Editing a nanobody against a cyclophilin-like domain

The target is a cyclophilin-like domain-containing protein: MSLALIINGTTLHVTLANNSSAEELKKKLSSGNVTINMKDYSNFEKVGDLGFSLPTNDEDIHTDFGDLILYEGHYFVIYYDKNHWNFTKIGKIQNISQNELKKLLGSGNVTVTLKLGSN

The starting binder is a nanobody, numbered sequentially along its chain: QVQLVESGGGVVQPGRSLRLSCAASGFTFSNSTMGWYRQAPGKQRELVASIIISSGNTYYADSVKGRFTISRDNSKNTMYLQMNSLKPEDTAVYYCAKSSSQYIEDNVDVWGQGTQVTVSS

Structure prediction before any mutation:
């Protein structure tokens, strides 16, 4: 089962990471969608609080656009540019360019819905 | 023991420049987010600029964008703030700050003692 992000009526498909963090997120989503109010952080990411905690699997990660990150067990992070930190990877958005992702996310706050994918 | 030592403050005329330095010791510099805060008399301490040391990604408060530049030198464990086109409104005590969190505003682990910057006509 995969993950989907809904942003401004657009559905993006996500390839999930193979770890306990992604597995527990799938379990949470089987009980219903999760909507996250996200803010822009310094022109490279959108960040919001999941509203619950997930197990972490932190690694030294160089992020790029489309990377989905769990930070400190409760932050959900969408990258649209590069960063480098000790993060847990949740997955990667597929079939989108950096410019398309940036336009979809916009310059300010954005509301994102997580749901289980049908694929 | 974690230490942050600021230097480079002083009294300058409007339109001039200063460069602040923050020498860091006692922690792994590259695993930190560092930043400059300032506090003017009667005001709350506010974030001026920050840098994620590992990636070099920066943040600037709107009031300083285009005038201030934060940077670091990993070989010297030192962070800098180049302050150009200084205005009287920039007068404050400037504090170096260090965080183990990527988001410095979530948690500042250590503060420096501060360095005074005074911009007077």
């Amino acid at each position: 089962m995969s993950l989907a992000l809904i942003i401004n009526g657009t559905t993006l498909h996500v390839t999930l990471a193979n770890n306990s963090s992604a597995e527990e997120l799938k379990k949470k989503l089987s009980s219903g969608n999760v909507t996250i109010n996200m803010k822009d952080y310094s022109n490279f990411e959108k960040v919001g609080d999941l509203g619950f905690s997930l197990p972490t699997n932190d690694e030294d990660i160089h992020t790029d656009f489309g990377d989905l990150i769990l930070y400190e067990g409760h932050y959900f992070v969408i990258y649209y540019d590069k960063n480098h930190w000790n993060f847990t990877k949740i997955g990667k958005i597929q079939n989108i360019s950096q410019n398309e992702l940036k336009k979809l996310l916009g310059s300010g706050n954005v509301t994102v819905t997580l749901k289980l994918g049908s694929n | 023991q974690v230490q942050l030592v600021e230097s480079g403050g002083g009294v300058v005329q409007p339109g001039r420049s200063l460069r602040l330095s923050c020498a860091a010791s006692g922690f792994t510099f590259s695993n930190s987010t560092m930043g400059w805060y300032r506090q003017a008399p009667g005001k709350q301490r506010e974030l001026v600029a920050s840098i994620i040391i590992s990636s070099g990604n920066t943040y600037y408060a709107d009031s300083v964008k285009g005038r201030f530049t934060i940077s670091r030198d990993n070989s010297k464990n030192t962070m800098y703030l180049q302050m150009n086109s200084l205005k009287p409104e920039d007068t404050a005590v400037y504090y170096c700050a260090k965080s183990s969190s990527q988001y410095i505003e979530d948690n500042v682990d250590v503060w420096g003692q501060g360095t005074q910057v005074t911009v007077s006509s």

Every structure and binding outcome here is computed, and none is measured.

The first step makes the edit I52T in the binder's CDR2 loop, where the isoleucine rests against the target's F44 and W85. The prediction is a far worse binder. The variant has no reliable pose, so its contacts cannot be read. Threonine is smaller and more polar, and probably covers this aromatic surface poorly. The starting sequence remains the working design.

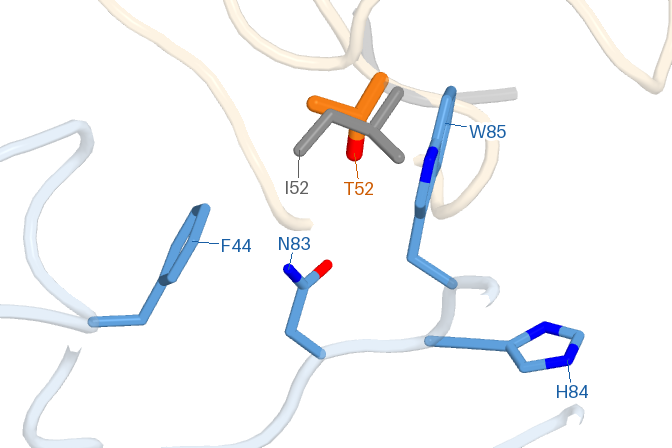
I52T beside target F44, N83, H84 and W85, with the old side chain in gray, the new one in orange and the target's residues in blue. The close-ups each come from a single predicted structure, whose polar contacts are dashed; some don't hold up in repeat predictions, and the text doesn't count them.

The next step combines S54G and S55T in CDR2 with Y103P in CDR3. The serines hydrogen-bond to the target's H84 backbone and N83, respectively, while the tyrosine lies against target Y41, E45, V47, Y71 and Y75 and hydrogen-bonds to E45. With these edits in place, predicted binding is far weaker than for the working design. No dependable pose emerges. Losing the broad tyrosine ring is a plausible cause, though the serine edits may share the blame, and all three are dropped.

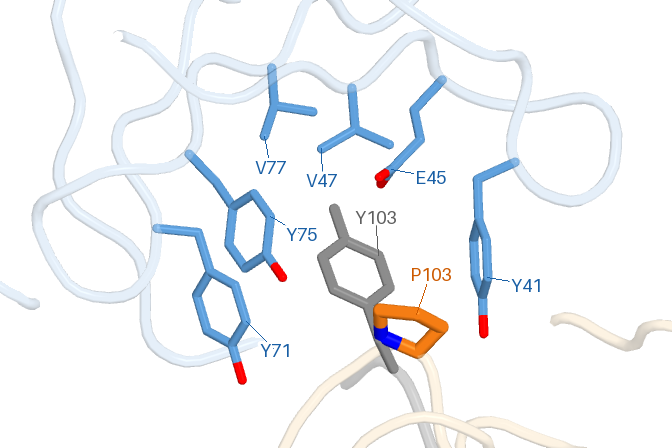
Y103P, with the variant laid onto the earlier design's pose, among target Y41, E45, V47, Y71, Y75 and V77.

S55Y comes next, with S100E and D106Y in CDR3. Binder S55 contacts target N83 and H84, binder S100 grazes target Y71 and W85, and binder D106 hydrogen-bonds to target Y75 while lying near the like charge of E72. As a result of the edits, predicted affinity decreases sharply, and none is kept. The binder's placement becomes uncertain. Either tyrosine could crowd its site, and the glutamate may be unwelcome on an acidic surface.

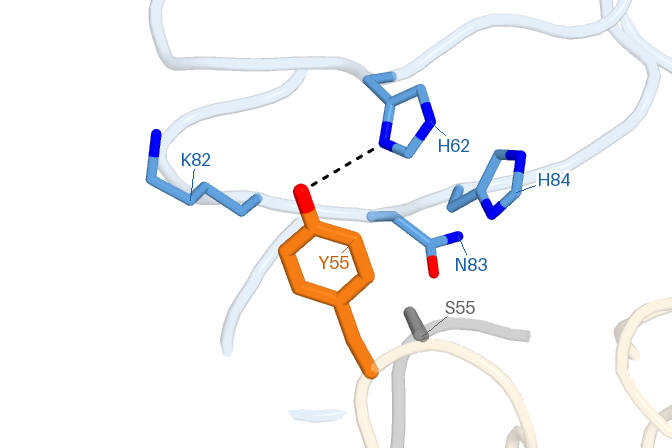
S55Y near target H62, K82, N83 and H84.

The edit S55K alone replaces the serine that hydrogen-bonds to target N83 and sits against N83 and H84. When it is modeled, the complex is greatly destabilized, and no trustworthy pose remains. The site probably needs a small hydroxyl group at close range, which a long, charged lysine cannot supply. The serine stays.

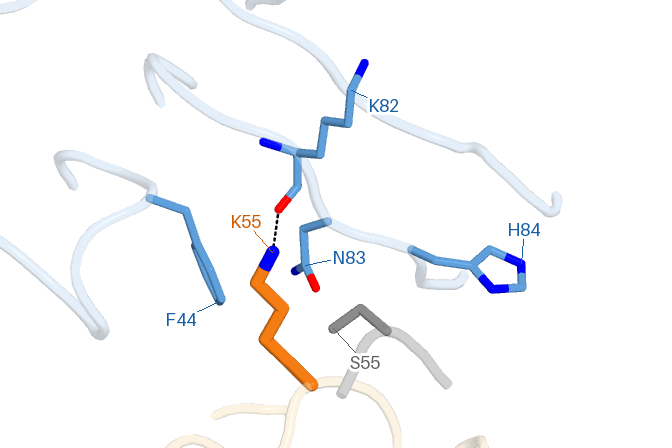
S55K near target F44, K82, N83 and H84.

In CDR1, N31M replaces an asparagine that only brushes the target's W85. Its predicted effect on binding is a probable wash. Methionine does settle against the tryptophan, but extra contact at this edge of the interface seems to be worth little. The working design keeps N31.

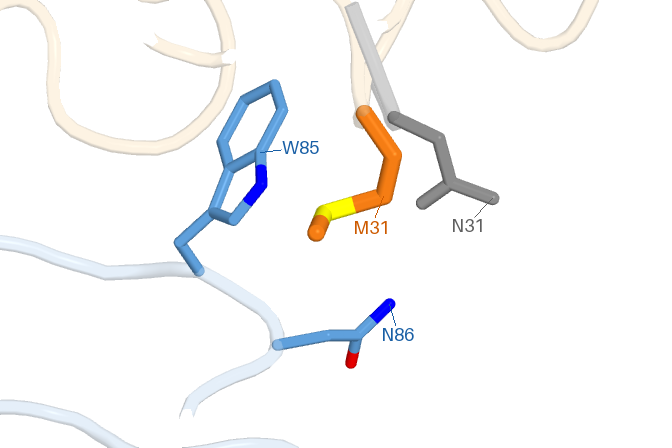
N31M beside target W85 and N86.

The following step joins N31K to the CDR3 edits S101K and Q102Y. Binder N31 and S101 lightly touch target W85, with S101 also skimming Y71 and E72. Binder Q102 nestles against target Y71, W85 and F87, hydrogen-bonding to E45, Y79 and N83 and, through its backbone, to Y71. In sum, the predicted change is neutral, and the edits are not carried forward. The new K31 still makes little contact, K101 forms a salt bridge with target E72, and Y102 retains the glutamine's partners. Binder I52, however, loses its packing against target F44, and binder Y103 against target E45 and V47, so gains and losses may cancel.

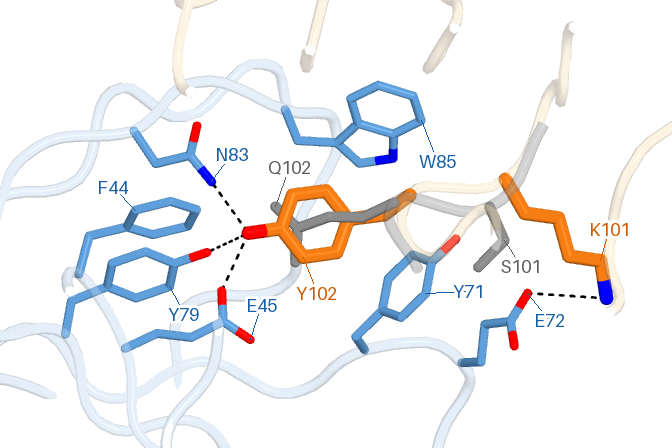
Q102Y and S101K among target F44, E45, Y71, E72, Y79, N83 and W85.

Q102Y is then made by itself, replacing the glutamine held among the target's rings and polar groups. The result is predicted to be a worse binder and is set aside. Tyrosine preserves the hydrogen bonds, but binder I52 again parts from target F44, suggesting that the rigid ring disturbs the surrounding fit. The lysines of the previous step apparently offset this cost, most plausibly through the salt bridge to target E72.

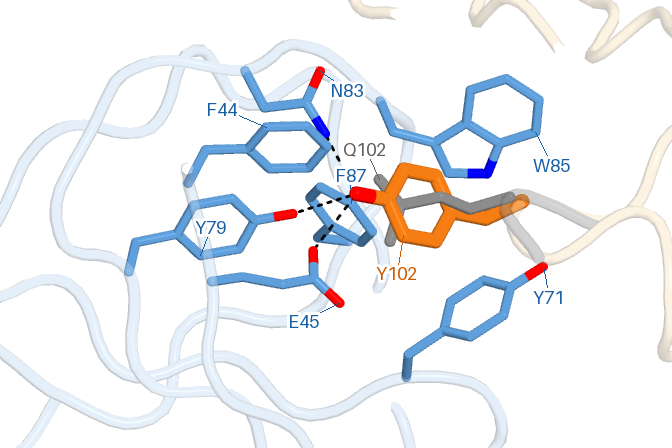
Q102Y among target F44, E45, Y71, Y79, N83, W85 and F87.

Q102M changes the same glutamine, together with N107R at a CDR3 position that has no lasting target contact. With this pair in place, computed binding is stronger, and the variant becomes the working design. Methionine gives up the side-chain hydrogen bonds but keeps the backbone bond to target Y71 and the packing against Y71, W85 and F87. Arginine forms a salt bridge with target E72, while binder S55 slips off target H84. A flexible, nonpolar chain may suit the aromatic pocket, and the positive charge may ease repulsion between binder D106 and target E72, but neither edit can be credited alone.

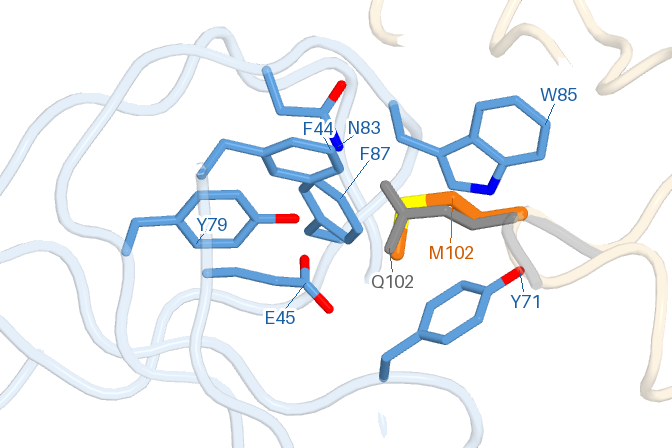
Q102M among target F44, E45, Y71, Y79, N83, W85 and F87.

Back in CDR2, N57D alters an asparagine that leans on target F44 and hydrogen-bonds to N83 and the K82 backbone. As a result, expected affinity falls steeply, and the edit is discarded. Aspartate touches target S42 and F44 but makes neither bond. Binder S55 also loses target N83, and binder S54 its packing on target H84, although binder M102 gains a backbone bond to target Y41. The likely trouble is that aspartate lacks the amide's hydrogen-bond donor and brings negative charge near target D81.

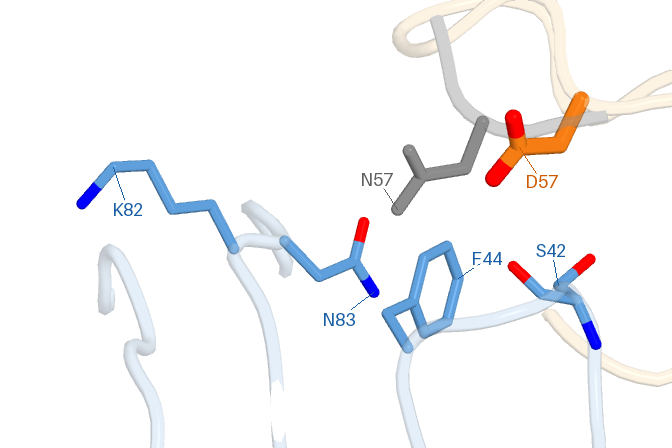
N57D beside target S42, F44, K82 and N83.

S55T, now on its own, adds a methyl group to the serine that touches and hydrogen-bonds to target N83. The modeled complex is destabilized, so serine is retained. Threonine lies against target N83 and H84 without that hydrogen bond, and the neighboring binder S54 loses its hold on H84. Even a little extra bulk appears to push this turn out of register.

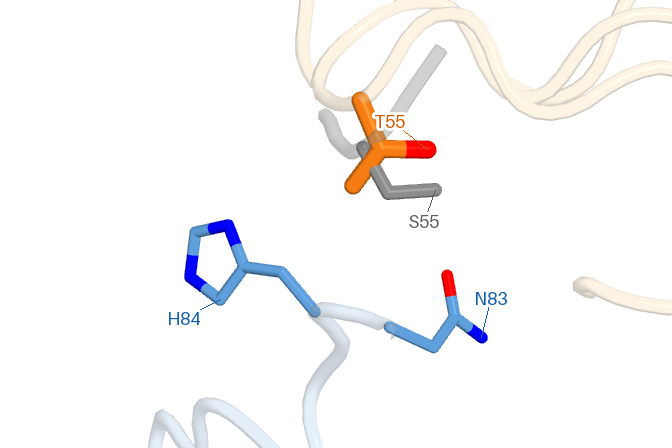
S55T beside target N83 and H84.

The next edits are S54N, S100M and R107S. Binder S54 rests on target H84 and bonds to its backbone, binder S100 grazes target Y71 and W85, and binder R107 pairs with target E72. The predicted effect is a severe impairment, and the working design stands. Asparagine still touches H84 but loses the hydrogen bond, methionine adds no real contact, and the salt bridge disappears. Those polar losses probably outweigh the contacts gained from binder S55 to target H84 and from binder E105 to target Y41, though their shares cannot be separated.

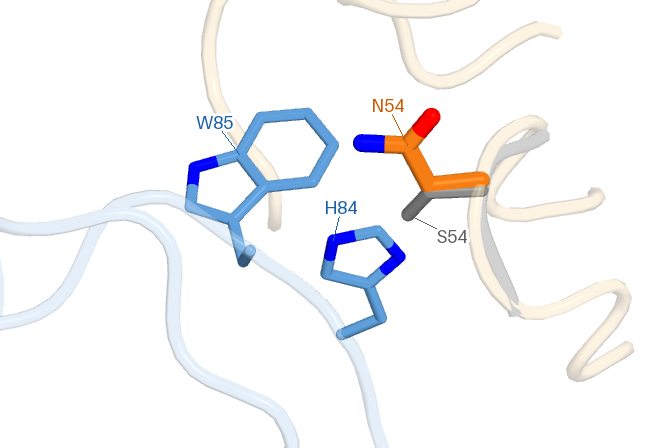
S54N beside target H84 and W85.

M102K and Y103H change adjacent CDR3 residues: the methionine against target Y71, W85 and F87, and the tyrosine spanning target Y41, E45, V47, Y71 and Y75. Overall, the prediction is a large setback, and both are rejected. Lysine keeps the pocket contacts and forms a salt bridge with E45. Histidine still hydrogen-bonds to E45 but packs only against Y41 and V47, and binder D106 loses its bond to target Y75. New hydrogen bonds from binder S101 and E105 do not rescue the variant. Burying a charge among rings, shrinking the aromatic side chain, or both may be responsible.

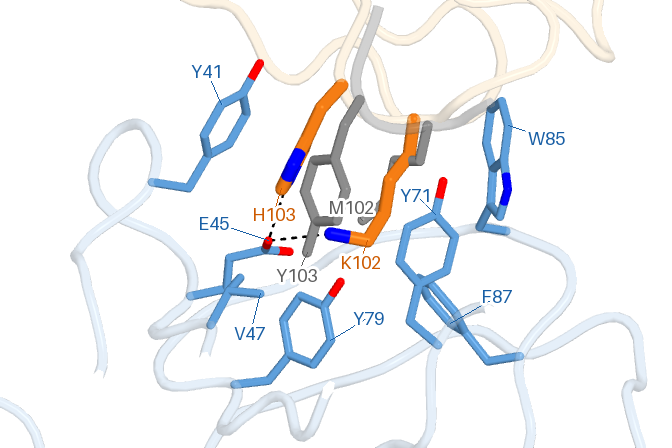
M102K and Y103H among target Y41, E45, V47, Y71, Y79, W85 and F87.

N57R returns to the asparagine that contacts target F44, N83 and the K82 backbone. It gives what is predicted to be a better binder, which becomes the working design. Arginine gives up N83 but keeps F44 and the K82 bond, and reaches target D81 to pack against it and form a salt bridge. Elsewhere, binder E105 engages target Y41 and binder S55 regains target H84, while binder T58 loses its backbone bond to target S42. Set beside the aspartate result, this suggests a preference for a long, positive side chain.

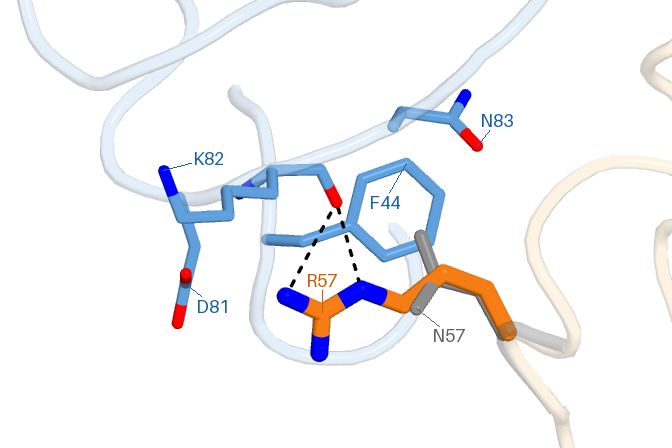
N57R beside target F44, D81, K82 and N83.

I52N puts an amide where the isoleucine meets target F44 and W85. With it in place, modeled binding is far weaker than for the working design, which keeps I52. Asparagine holds only W85, and binder S54, S55 and R57 each lose some packing. Together with the threonine result, this implies that a hydrophobic side chain here helps seat the whole CDR2 loop.

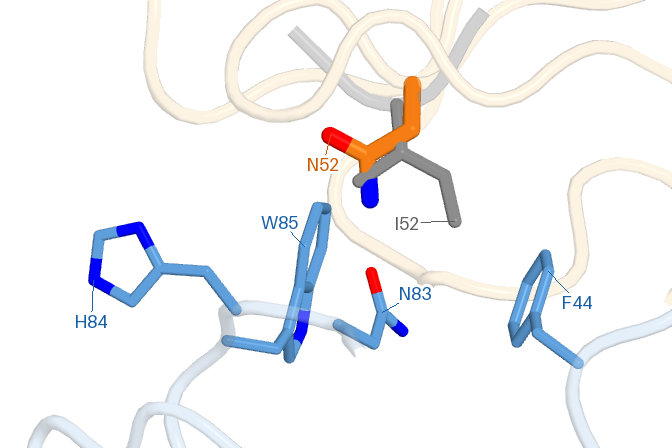
I52N beside target F44, N83, H84 and W85.

N31L and M102Y follow, replacing the asparagine at the fringe of target W85 and the methionine against target Y71, W85 and F87. As a result, computed affinity decreases greatly, and neither is adopted. Leucine makes only glancing contact. Tyrosine adds hydrogen bonds to target E45, Y79 and N83, yet binder I52 leaves target F44, binder Y103 stops packing against target E45, and binder E105 loses its bond to target Y41. The echo of the earlier tyrosine variants points to crowding at position 102, although leucine may contribute.

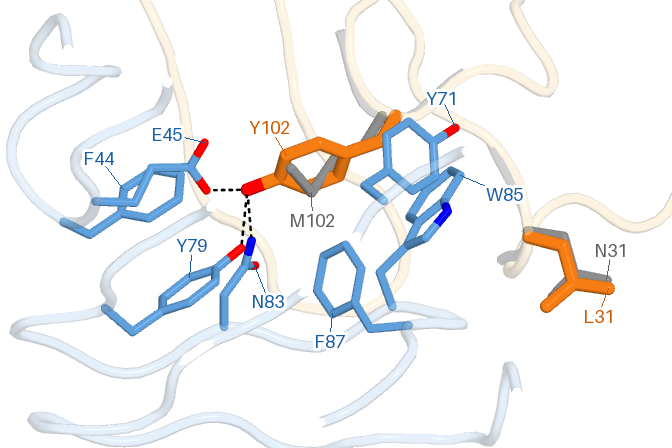
M102Y and N31L with target F44, E45, Y71, Y79, N83, W85 and F87.

Another step combines T28I in CDR1 with I53T and Y59K in CDR2. Binder T28 and I53 make no persistent contact, and Y59 just reaches target S42. When the edits are modeled, the complex is stabilized, and all three enter the working design. Lysine lies along target Y41 and S42, and binder T58 recovers its backbone bond to S42, though binder I52 loses target F44. Positions 28 and 53 still do not engage the target. Lysine is thus the likeliest contributor, but the others could act through loop shape.

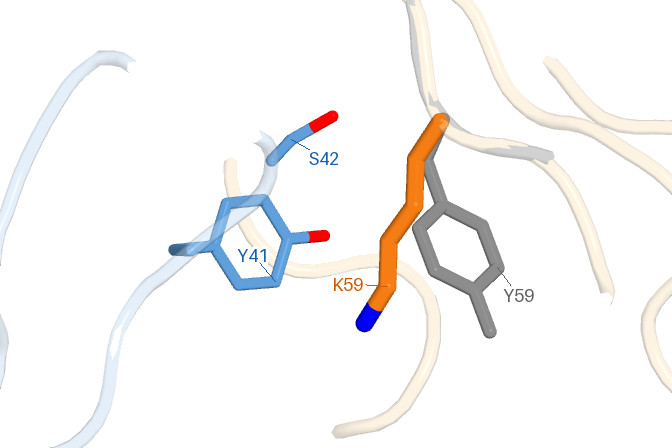
Y59K beside target Y41 and S42.

R57K exchanges the arginine that touches target F44, pairs with D81 and bonds to the K82 backbone. The predicted effect on binding is about nil, and arginine stays. Lysine retains only the F44 contact, so the contacts do not explain the tie. Length and positive charge may matter more here than a particular salt bridge.

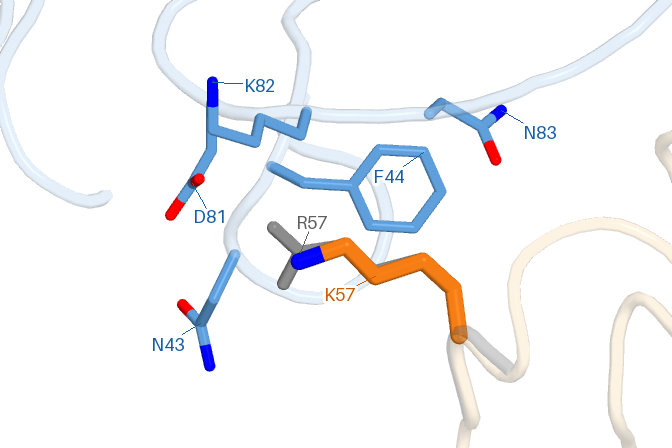
R57K near target N43, F44, D81, K82 and N83.

T33L enlarges a CDR1 threonine in faint contact with target W85. The prediction amounts to a major setback, and the edit is dropped. Leucine engages W85 no better, while binder T58 and K59 lose target S42 and binder E105 loses its packing against target Y41. The larger side chain may shift the neighboring loops.

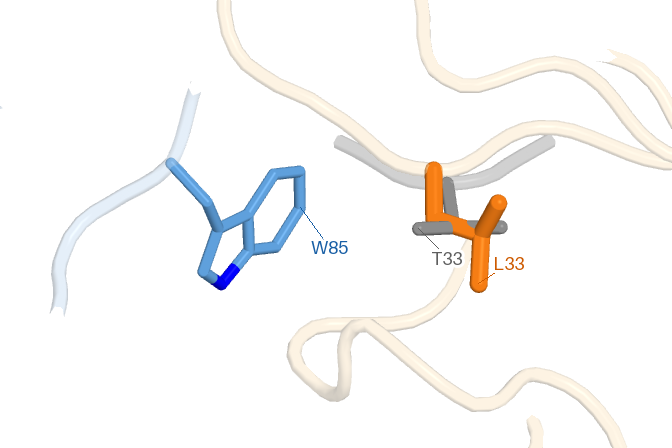
T33L beside target W85.

The best design overall carries T28I, I53T, N57R, Y59K, Q102M and N107R. It has a confidently modeled interface and is predicted to bind far better than the start: QVQLVESGGGVVQPGRSLRLSCAASGFIFSNSTMGWYRQAPGKQRELVASIITSSGRTKYADSVKGRFTISRDNSKNTMYLQMNSLKPEDTAVYYCAKSSSMYIEDRVDVWGQGTQVTVSS

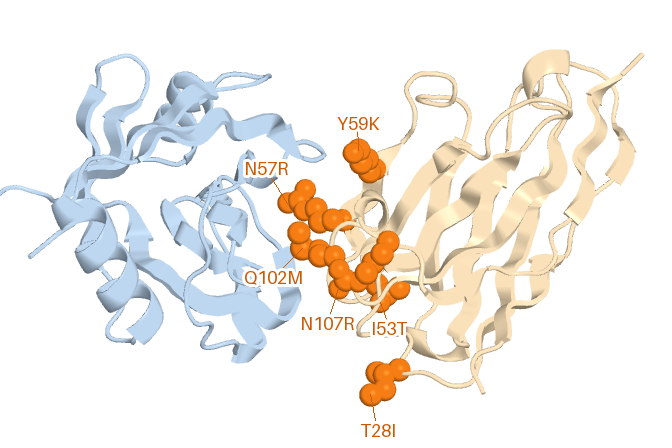
The whole final complex, with the target in pale blue, the binder in pale orange and the side chains that differ from the start as orange spheres.

The predictions favor a binder that covers this target's aromatic surface with CDR2 and CDR3. In CDR2, they favor hydrophobic I52 against target W85, and small serines at 54 and 55 bonding to the target's H84 backbone and N83. Position 57 does best with arginine or lysine near target F44 and D81. In CDR3, the favored arrangement has flexible M102 among target Y71, W85 and F87, with the broad ring of binder Y103 across target Y41, E45, V47, Y71 and Y75. Binder R107 facing target E72 and binder K59 along target Y41 and S42 complete the pattern, though the evidence for S54, K59, M102, Y103 and R107 comes from combined edits.

The predictions disfavor polar replacements at binder position 52, added bulk at 33 or 55, negative charge at 57 and tyrosine at 102. Added hydrogen bonds and salt bridges appear to help only when the neighboring contacts stay largely in place.